Side-chain changes in a nanobody directed at an Hpt domain

A binder to a helical surface must cover exposed nonpolar side chains while accommodating the polar and charged groups among them. Here that surface belonged to an Hpt domain-containing protein from Sphingobacteriaceae, and the binder was a nanobody (VHH). All structures and outcomes below were predicted by computation, and none was measured.

Target sequence: MSTENEIIIDLTYLRDVASDNTEFMIEMIDIFLAQTPGYVEQLTTAVDQKDWSKMAELSHKIKPTMSFMGVESAKNTLGEIETKSRNQEDYEGIVAEFDKMKETFKMIFIKLEEKKIELIALG

Starting nanobody: EVQLVESGGGLVQPGRSLTLSCAASGSSDDFILWGWYRQAPGKQRELVAAIFQSYTYYADSVKGRFTISRDNAKNSIYLQMNSLRPEDTALYYCARAEFDDEPKIYWGQGTQVTVSS

Predicted complex (target, then binder):
Amino acid sequence: MSTENEIIIDLTYLRDVASDNTEFMIEMIDIFLAQTPGYVEQLTTAVDQKDWSKMAELSHKIKPTMSFMGVESAKNTLGEIETKSRNQEDYEGIVAEFDKMKETFKMIFIKLEEKKIELIALG
Amino acid sequence: EVQLVESGGGLVQPGRSLTLSCAASGSSDDFILWGWYRQAPGKQRELVAAIFQSYTYYADSVKGRFTISRDNAKNSIYLQMNSLRPEDTALYYCARAEFDDEPKIYWGQGTQVTVSS
Repeated sequence: MSTENEIIIDLTYLRDVASDNTEFMIEMIDIFLAQTPGYVEQLTTAVDQKDWSKMAELSHKIKPTMSFMGVESAKNTLGEIETKSRNQEDYEGIVAEFDKMKETFKMIFIKLEEKKIELIALG
Repeated sequence: EVQLVESGGGLVQPGRSLTLSCAASGSSDDFILWGWYRQAPGKQRELVAAIFQSYTYYADSVKGRFTISRDNAKNSIYLQMNSLRPEDTALYYCARAEFDDEPKIYWGQGTQVTVSS
């Protein structure tokens, strides 16, 4: 089980897709930062309402973006929420994992802003 | 597993147009990015245009001249290349970044575009 101090953002995949184009990387980070809070809020509503179908749907929809940005912990958590939601099991576990993930997103957003500043300085 | 097949390359004079096609087989609808790259002799491969969810990206060198589009029924993307210039000469690759167990980029074999005055 990962600890709170092991939040890792690995931009290697994004860099490979971008062919080292820093402007593309910055643009993708901007899109992630702009869109992800809204998805998290929608998923929060679904979790609070114990809406199994919506939790599964939203977790499935958000998961690819986490993979693209190299946020493996969030990708794994969304996968677990999706599976549990489709099986309609372990709601308390879903709530706990989701609450932890929301705290992790606060750090992820900060780290991505820092990385964007680094990329702008290189360009 | 995804297989990508490009077509539509050729030799054209400056100012003319070409349409590149890329058909995917064996894929799902869960791609992260699907787009076109090019590599000119002696240069590094560069991203030309791509579809990322509902967002489209274009390199500055092709903005206003190239248009990427997608046909879901044919599981294909296209690159409409207008006002072609000699510096657009390159081997054009279709590539697809997929959501899967591991991050993967699938590459086509490439189709040659030569713009010669």

Residues are numbered sequentially along each chain, not by an antibody scheme. The site included the target's hydrophobic V17, F24, M28, I31, P64 and F68, together with Y13 and the acidic D16, E23 and E27. Each variant was made by changing the reference, meaning the best nanobody so far, and was compared with it.

1. L33H changed a CDR1 leucine that lay against target V17 and F24. The change was predicted to be neutral and was not kept. Histidine touched the same two residues, suggesting that this contact did not require a strictly aliphatic side chain.

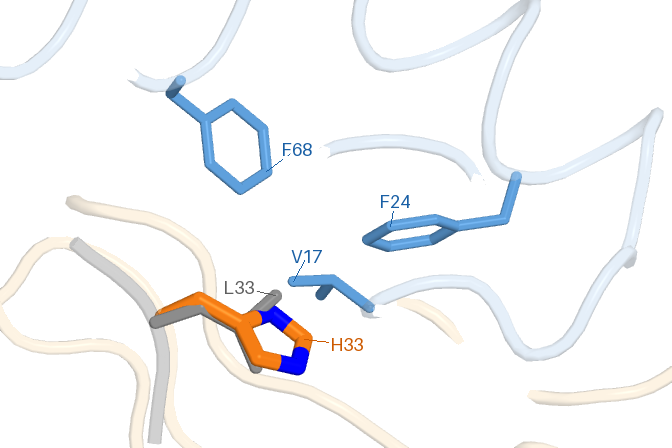
L33H beside target V17, F24 and F68, with the old side chain in gray, the new in orange and target residues in blue. Only one of the repeated predictions is pictured each time, with dashes for its possible hydrogen bonds; the text counts only contacts that most of the models share.

2. F52E/Y55R altered CDR2, where F52 contacted target M28 and F68, while Y55 touched target E27, M28 and I31 and hydrogen-bonded to E27. Computed binding went down sharply. E52 only grazed M28, and R55 retained just I31, forming no salt bridge with E27. Placing charges against a nonpolar patch was the likely cost.

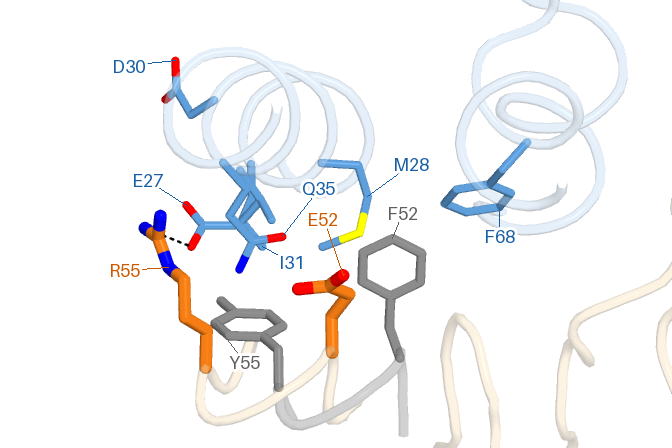
F52E/Y55R with target E27, M28, D30, I31, Q35 and F68.

3. A97R replaced a CDR3 alanine in marginal contact with target Y13 and V17. The predicted effect was strongly negative. Arginine reached V17, but the nanobody shifted: its I32 and F52 left target F68, and its Q53 lost a hydrogen bond to target T65. There was probably too little room for a long, charged side chain.

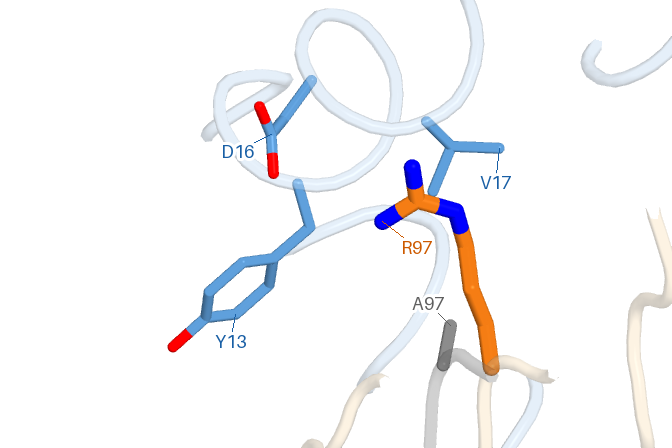
A97R with target Y13, D16 and V17.

4. Y55H/Y57T exchanged two CDR2 tyrosines. Y55 had hydrogen-bonded to target E27 and touched M28 and I31, while Y57 had bonded to target N21 and rested on F24. The variant came out ahead in the prediction and became the reference. H55 contacted target I31 and hydrogen-bonded to Q35, and T57 kept F24 and took over the bond to E27. The rearranged polar contacts may have suited the site better, although neither change was tested alone.

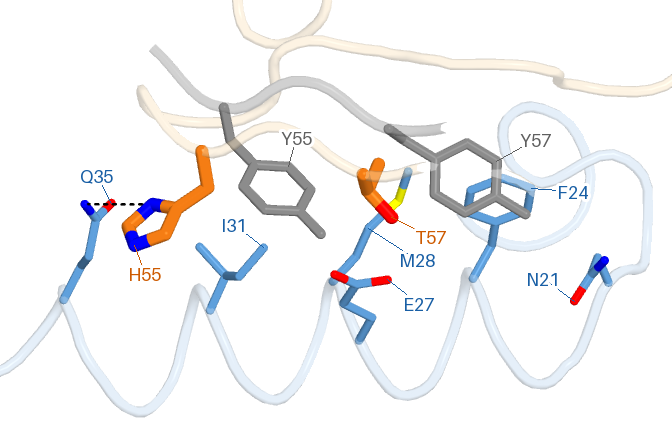
Y55H/Y57T with target N21, F24, E27, M28, I31 and Q35.

5. F52N/F99Y changed two phenylalanines: F52 lay against target M28, I31, F68 and M69, and F99 in CDR3 against target Y13, P64, S67 and F68. The pair was predicted to be highly deleterious. No reliable binding arrangement emerged, so new contacts could not be assigned. As in variant 2, a polar residue at position 52 was a plausible cause, but the tyrosine could also have contributed.

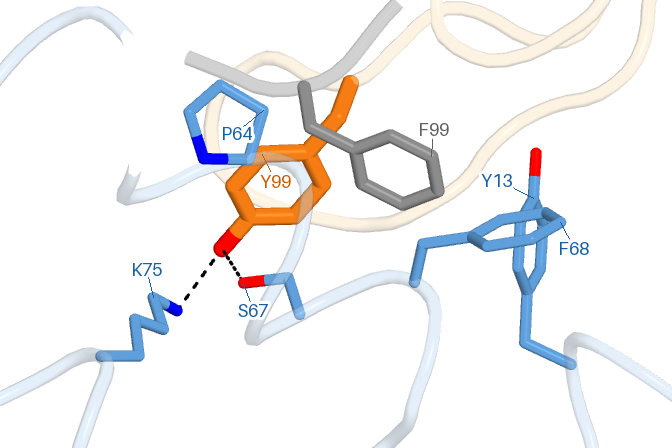
F99Y with target Y13, P64, S67, F68 and K75.

6. T56S removed a methyl group from a CDR2 residue that only brushed target E27. Computed binding was essentially unchanged, and the reference stood. Serine made the same glancing contact, so the methyl group apparently added little.

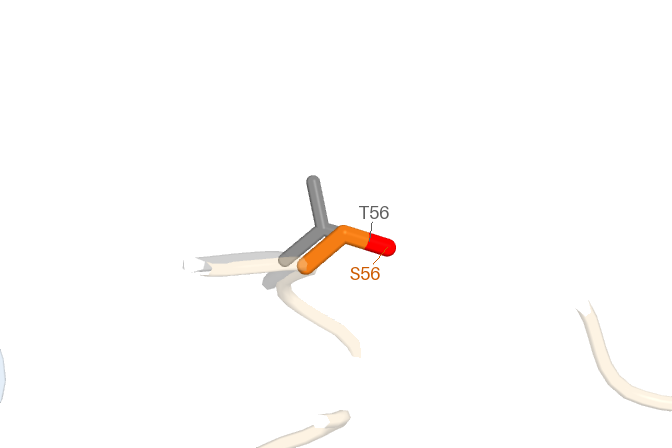
T56S, with no target residue near enough to be drawn.

7. E98Q/F99V changed adjacent CDR3 residues. E98 had no persistent target contact, whereas F99 touched target Y13, P64, S67 and F68. The predicted effect was positive, and both changes were carried forward. V99 retained P64 and F68, and the backbones of binder Q98 and K104 gained hydrogen bonds to target Y13. A smaller residue at position 99 may have let the loop settle against that tyrosine.

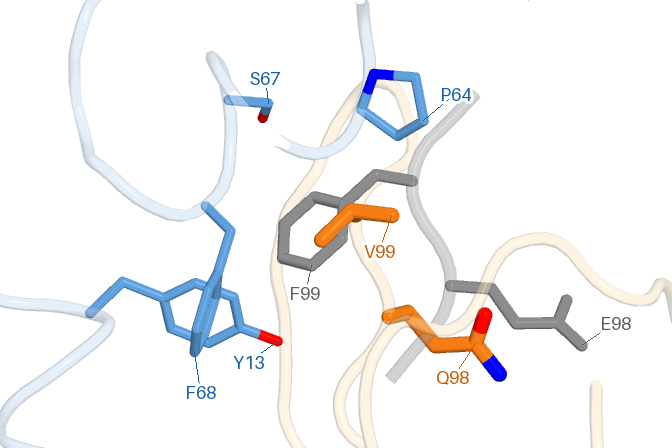
E98Q/F99V with target Y13, P64, S67 and F68.

8. Q98E/K104R altered the two CDR3 residues whose backbones bonded to target Y13. The variant came out level with the reference in the prediction and was not adopted. Both bonds persisted, as main-chain interactions often do. Tolerance of the restored glutamate suggested that F99V mattered more in variant 7, although K104R kept this from being a clean test.

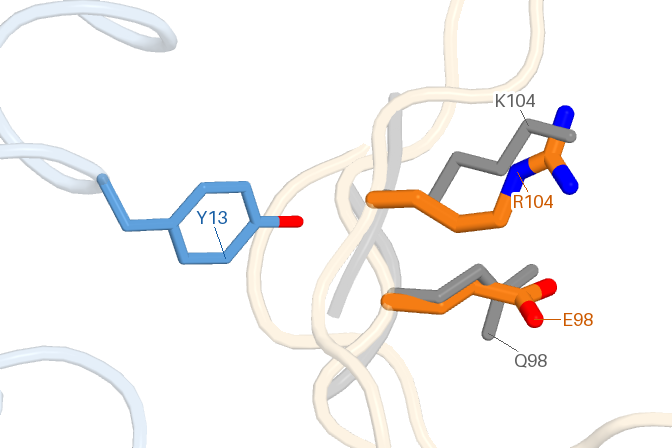
Q98E/K104R with target Y13.

9. I32V/H55Y shortened a CDR1 isoleucine that touched target T65 and F68, and restored tyrosine where histidine met target I31 and Q35. Computed binding went down. Y55 kept both partners and hydrogen-bonded to Q35, but V32 made no lasting contact. The shorter reach of valine was a likely cause, though the tyrosine could not be excluded.

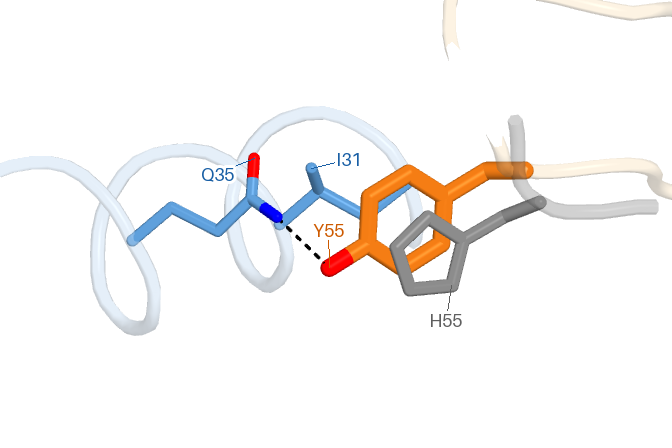
H55Y with target I31 and Q35.

10. L33Y/V99Q replaced a leucine on target V17 and a valine on target P64 and F68. The combination was expected to reduce affinity. Y33 extended to target M28 and F68, whereas Q99 held only P64. The added contacts brought no net benefit, perhaps because both changes introduced polar groups near a nonpolar surface.

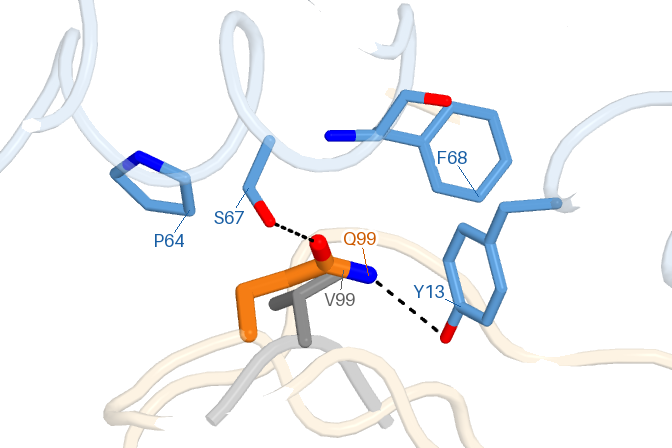
V99Q with target Y13, P64, S67 and F68.

11. Y58W/A97V enlarged a CDR2 residue that skimmed target F24 and the alanine that now rested on target V17. This variant fell behind in the prediction. W58 remained peripheral, while V97 met target Y13 and F68 in place of V17. Binder Q98 lost its backbone bond to Y13 and binder V99 lost F68, suggesting that even modest bulk at position 97 displaced the loop.

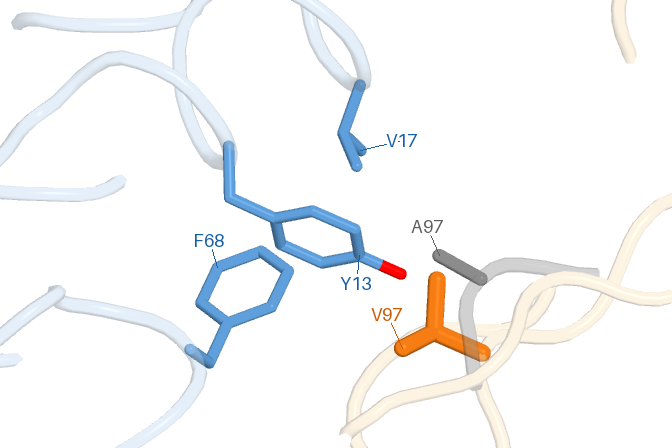
A97V with target Y13, V17 and F68.

12. T57F replaced the CDR2 threonine that touched target F24 and hydrogen-bonded to target E27. The change was predicted to be beneficial and entered the reference. F57 gave up the hydrogen bond but lay against target E23 and F24. Binder L33 also regained F24, and binder Q53 its bond to target T65. Broader aromatic packing probably outweighed the lost polar interaction.

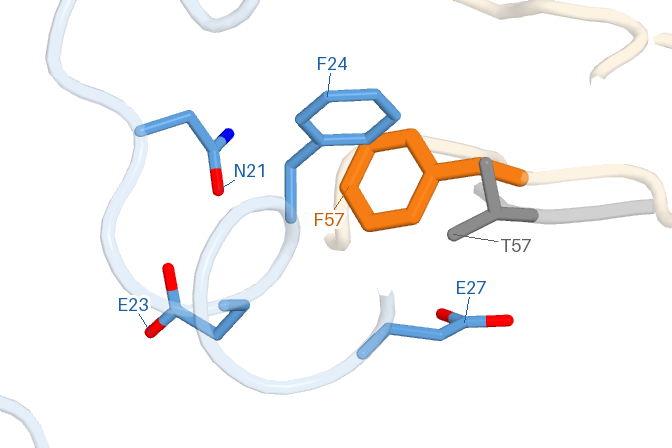
T57F with target N21, E23, F24 and E27.

13. L33Q put an amide in place of the leucine contacting target V17 and F24. No appreciable change in affinity was predicted, and leucine was retained. Glutamine kept V17 but not F24. Together with L33H, this indicated that the position could accept polar residues of moderate size.

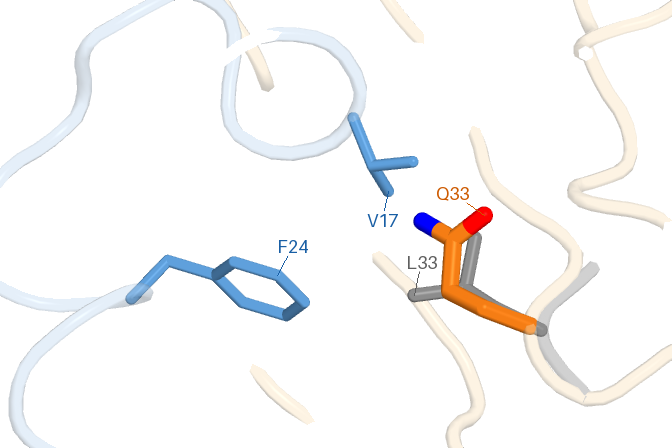
L33Q with target V17 and F24.

14. L33F/Q98L changed the same leucine, on target V17 and F24, along with the glutamine whose backbone bonded to target Y13. The predicted effect was negative. L98 preserved that bond, while F33 kept V17 and traded F24 for target M28 and F68. As in variant 10, binder A97 lost target V17, so a large ring at position 33 may have disturbed neighboring packing.

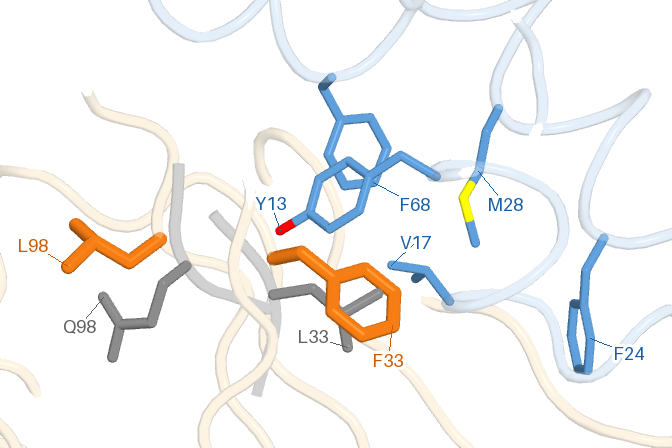
L33F/Q98L with target Y13, V17, F24, M28 and F68.

15. A97Y/I105W placed aromatic residues in CDR3, where A97 touched target V17 and I105 spanned target Y13, D16 and V17. The variant came out far behind in the prediction. Y97 met target Y13 and F68, and W105 retained only V17. Binder Q98 lost its bond to Y13 and binder V99 lost F68, repeating the pattern of variant 11 and again suggesting crowding.

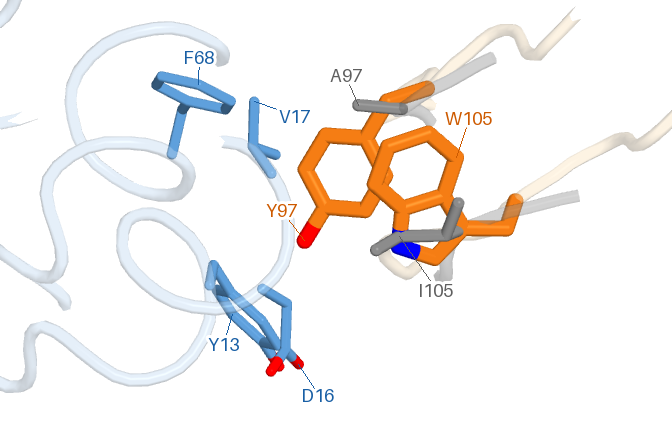
A97Y/I105W with target Y13, D16, V17 and F68.

16. I32M/Q98F replaced an isoleucine now lying on target P64 and F68, and the glutamine bonded through its backbone to target Y13. The pair was predicted to be neutral and was not carried forward. These contacts all survived, although binder Q53 lost its bond to target T65. Methionine apparently supplied the reach that valine had lacked.

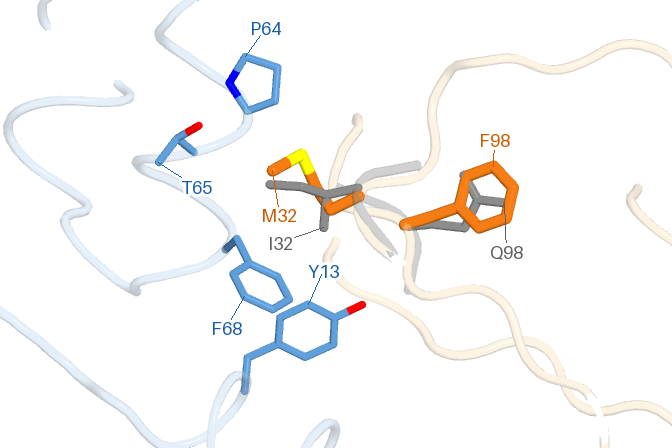
I32M/Q98F with target Y13, P64, T65 and F68.

17. F57Y/I105N added a hydroxyl to the ring on target E23 and F24, and replaced the isoleucine covering target Y13, D16 and V17. The changes were expected to reduce affinity greatly. Y57 kept F24 and hydrogen-bonded to target N21, and N105 bonded to Y13 and D16. However, binder positions 97 and 105 both lost V17, and the Q98 backbone bond disappeared. The new hydrogen bonds probably could not repay the loss of nonpolar packing.

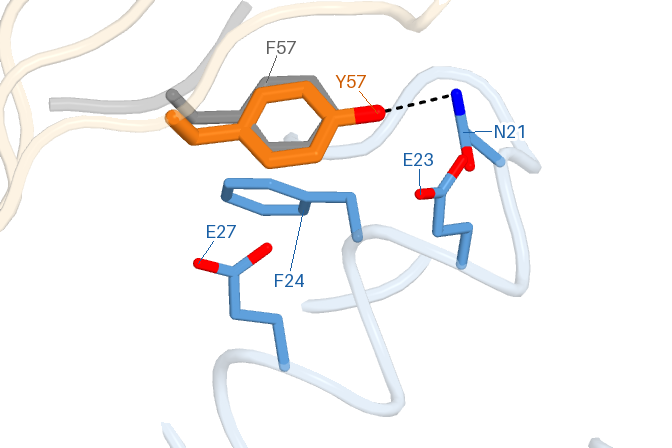
F57Y with target N21, E23, F24 and E27.

18. V99Y/D101L changed the valine on target P64, S67 and F68 and a CDR3 aspartate that scarcely reached target K75. Computed binding dropped steeply. Y99 kept P64 and S67 and reached target K63 and K75 but left F68, while L101 remained marginal. Tyrosine may have been too large for the valine's place, and removing an acid near K75 may have added to the cost.

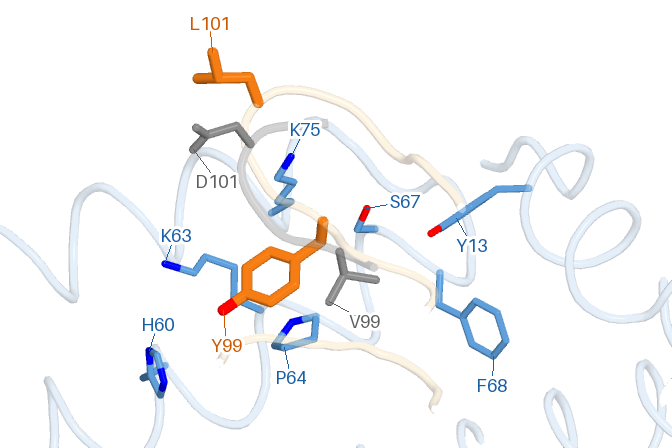
V99Y/D101L with target residues including K63, P64, S67, F68 and K75.

The best design overall was variant 12, which differed from the start by Y55H/Y57F/E98Q/F99V. It came out far ahead of the starting nanobody in the prediction, and its interface was modelled with confidence.

Final nanobody: EVQLVESGGGLVQPGRSLTLSCAASGSSDDFILWGWYRQAPGKQRELVAAIFQSHTFYADSVKGRFTISRDNAKNSIYLQMNSLRPEDTALYYCARAQVDDEPKIYWGQGTQVTVSS

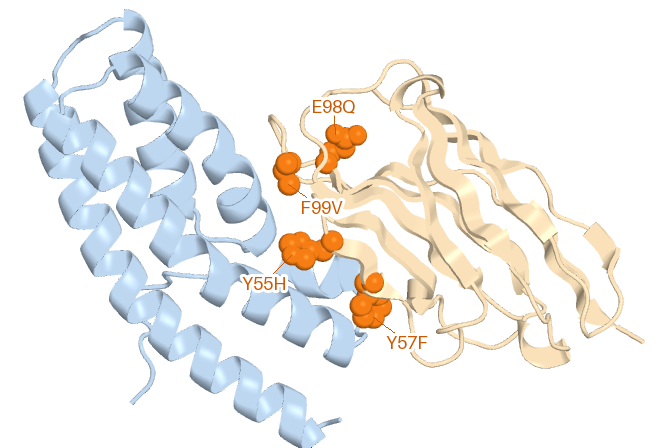
The final complex, with the target in pale blue, the nanobody in pale orange and side chains that differ from the start as orange spheres.

The predictions favored hydrophobic side chains sized to each part of this site. In the binder, these were aromatic F52 against target M28, I31 and F68; aromatic F57 against target E23 and F24; I32 or methionine, together with compact V99, against target P64 and F68; and small A97 with aliphatic I105 around target V17. Only the gain from T57F was isolated by a single change. Histidine at position 55, beside target I31, arrived as part of a favorable pair, and framework L47 also covered target F24.

Hydrogen bonds complemented this packing, running from binder Y37 to the backbone of target V17, from binder Q53 to target T65, and from the binder backbone at positions 98 and 104 to target Y13. Position 98 tolerated varied side chains, and position 33 accepted leucine, histidine or glutamine.

The predictions disfavored every enlargement tried at position 97. On the evidence of paired changes, they also disfavored polar residues at 52, valine at 32, phenylalanine or tyrosine at 33, tyrosine or glutamine at 99, and asparagine or tryptophan at 105. Overall, they favored preserving a close nonpolar fit over adding contacts or hydrogen bonds at its expense.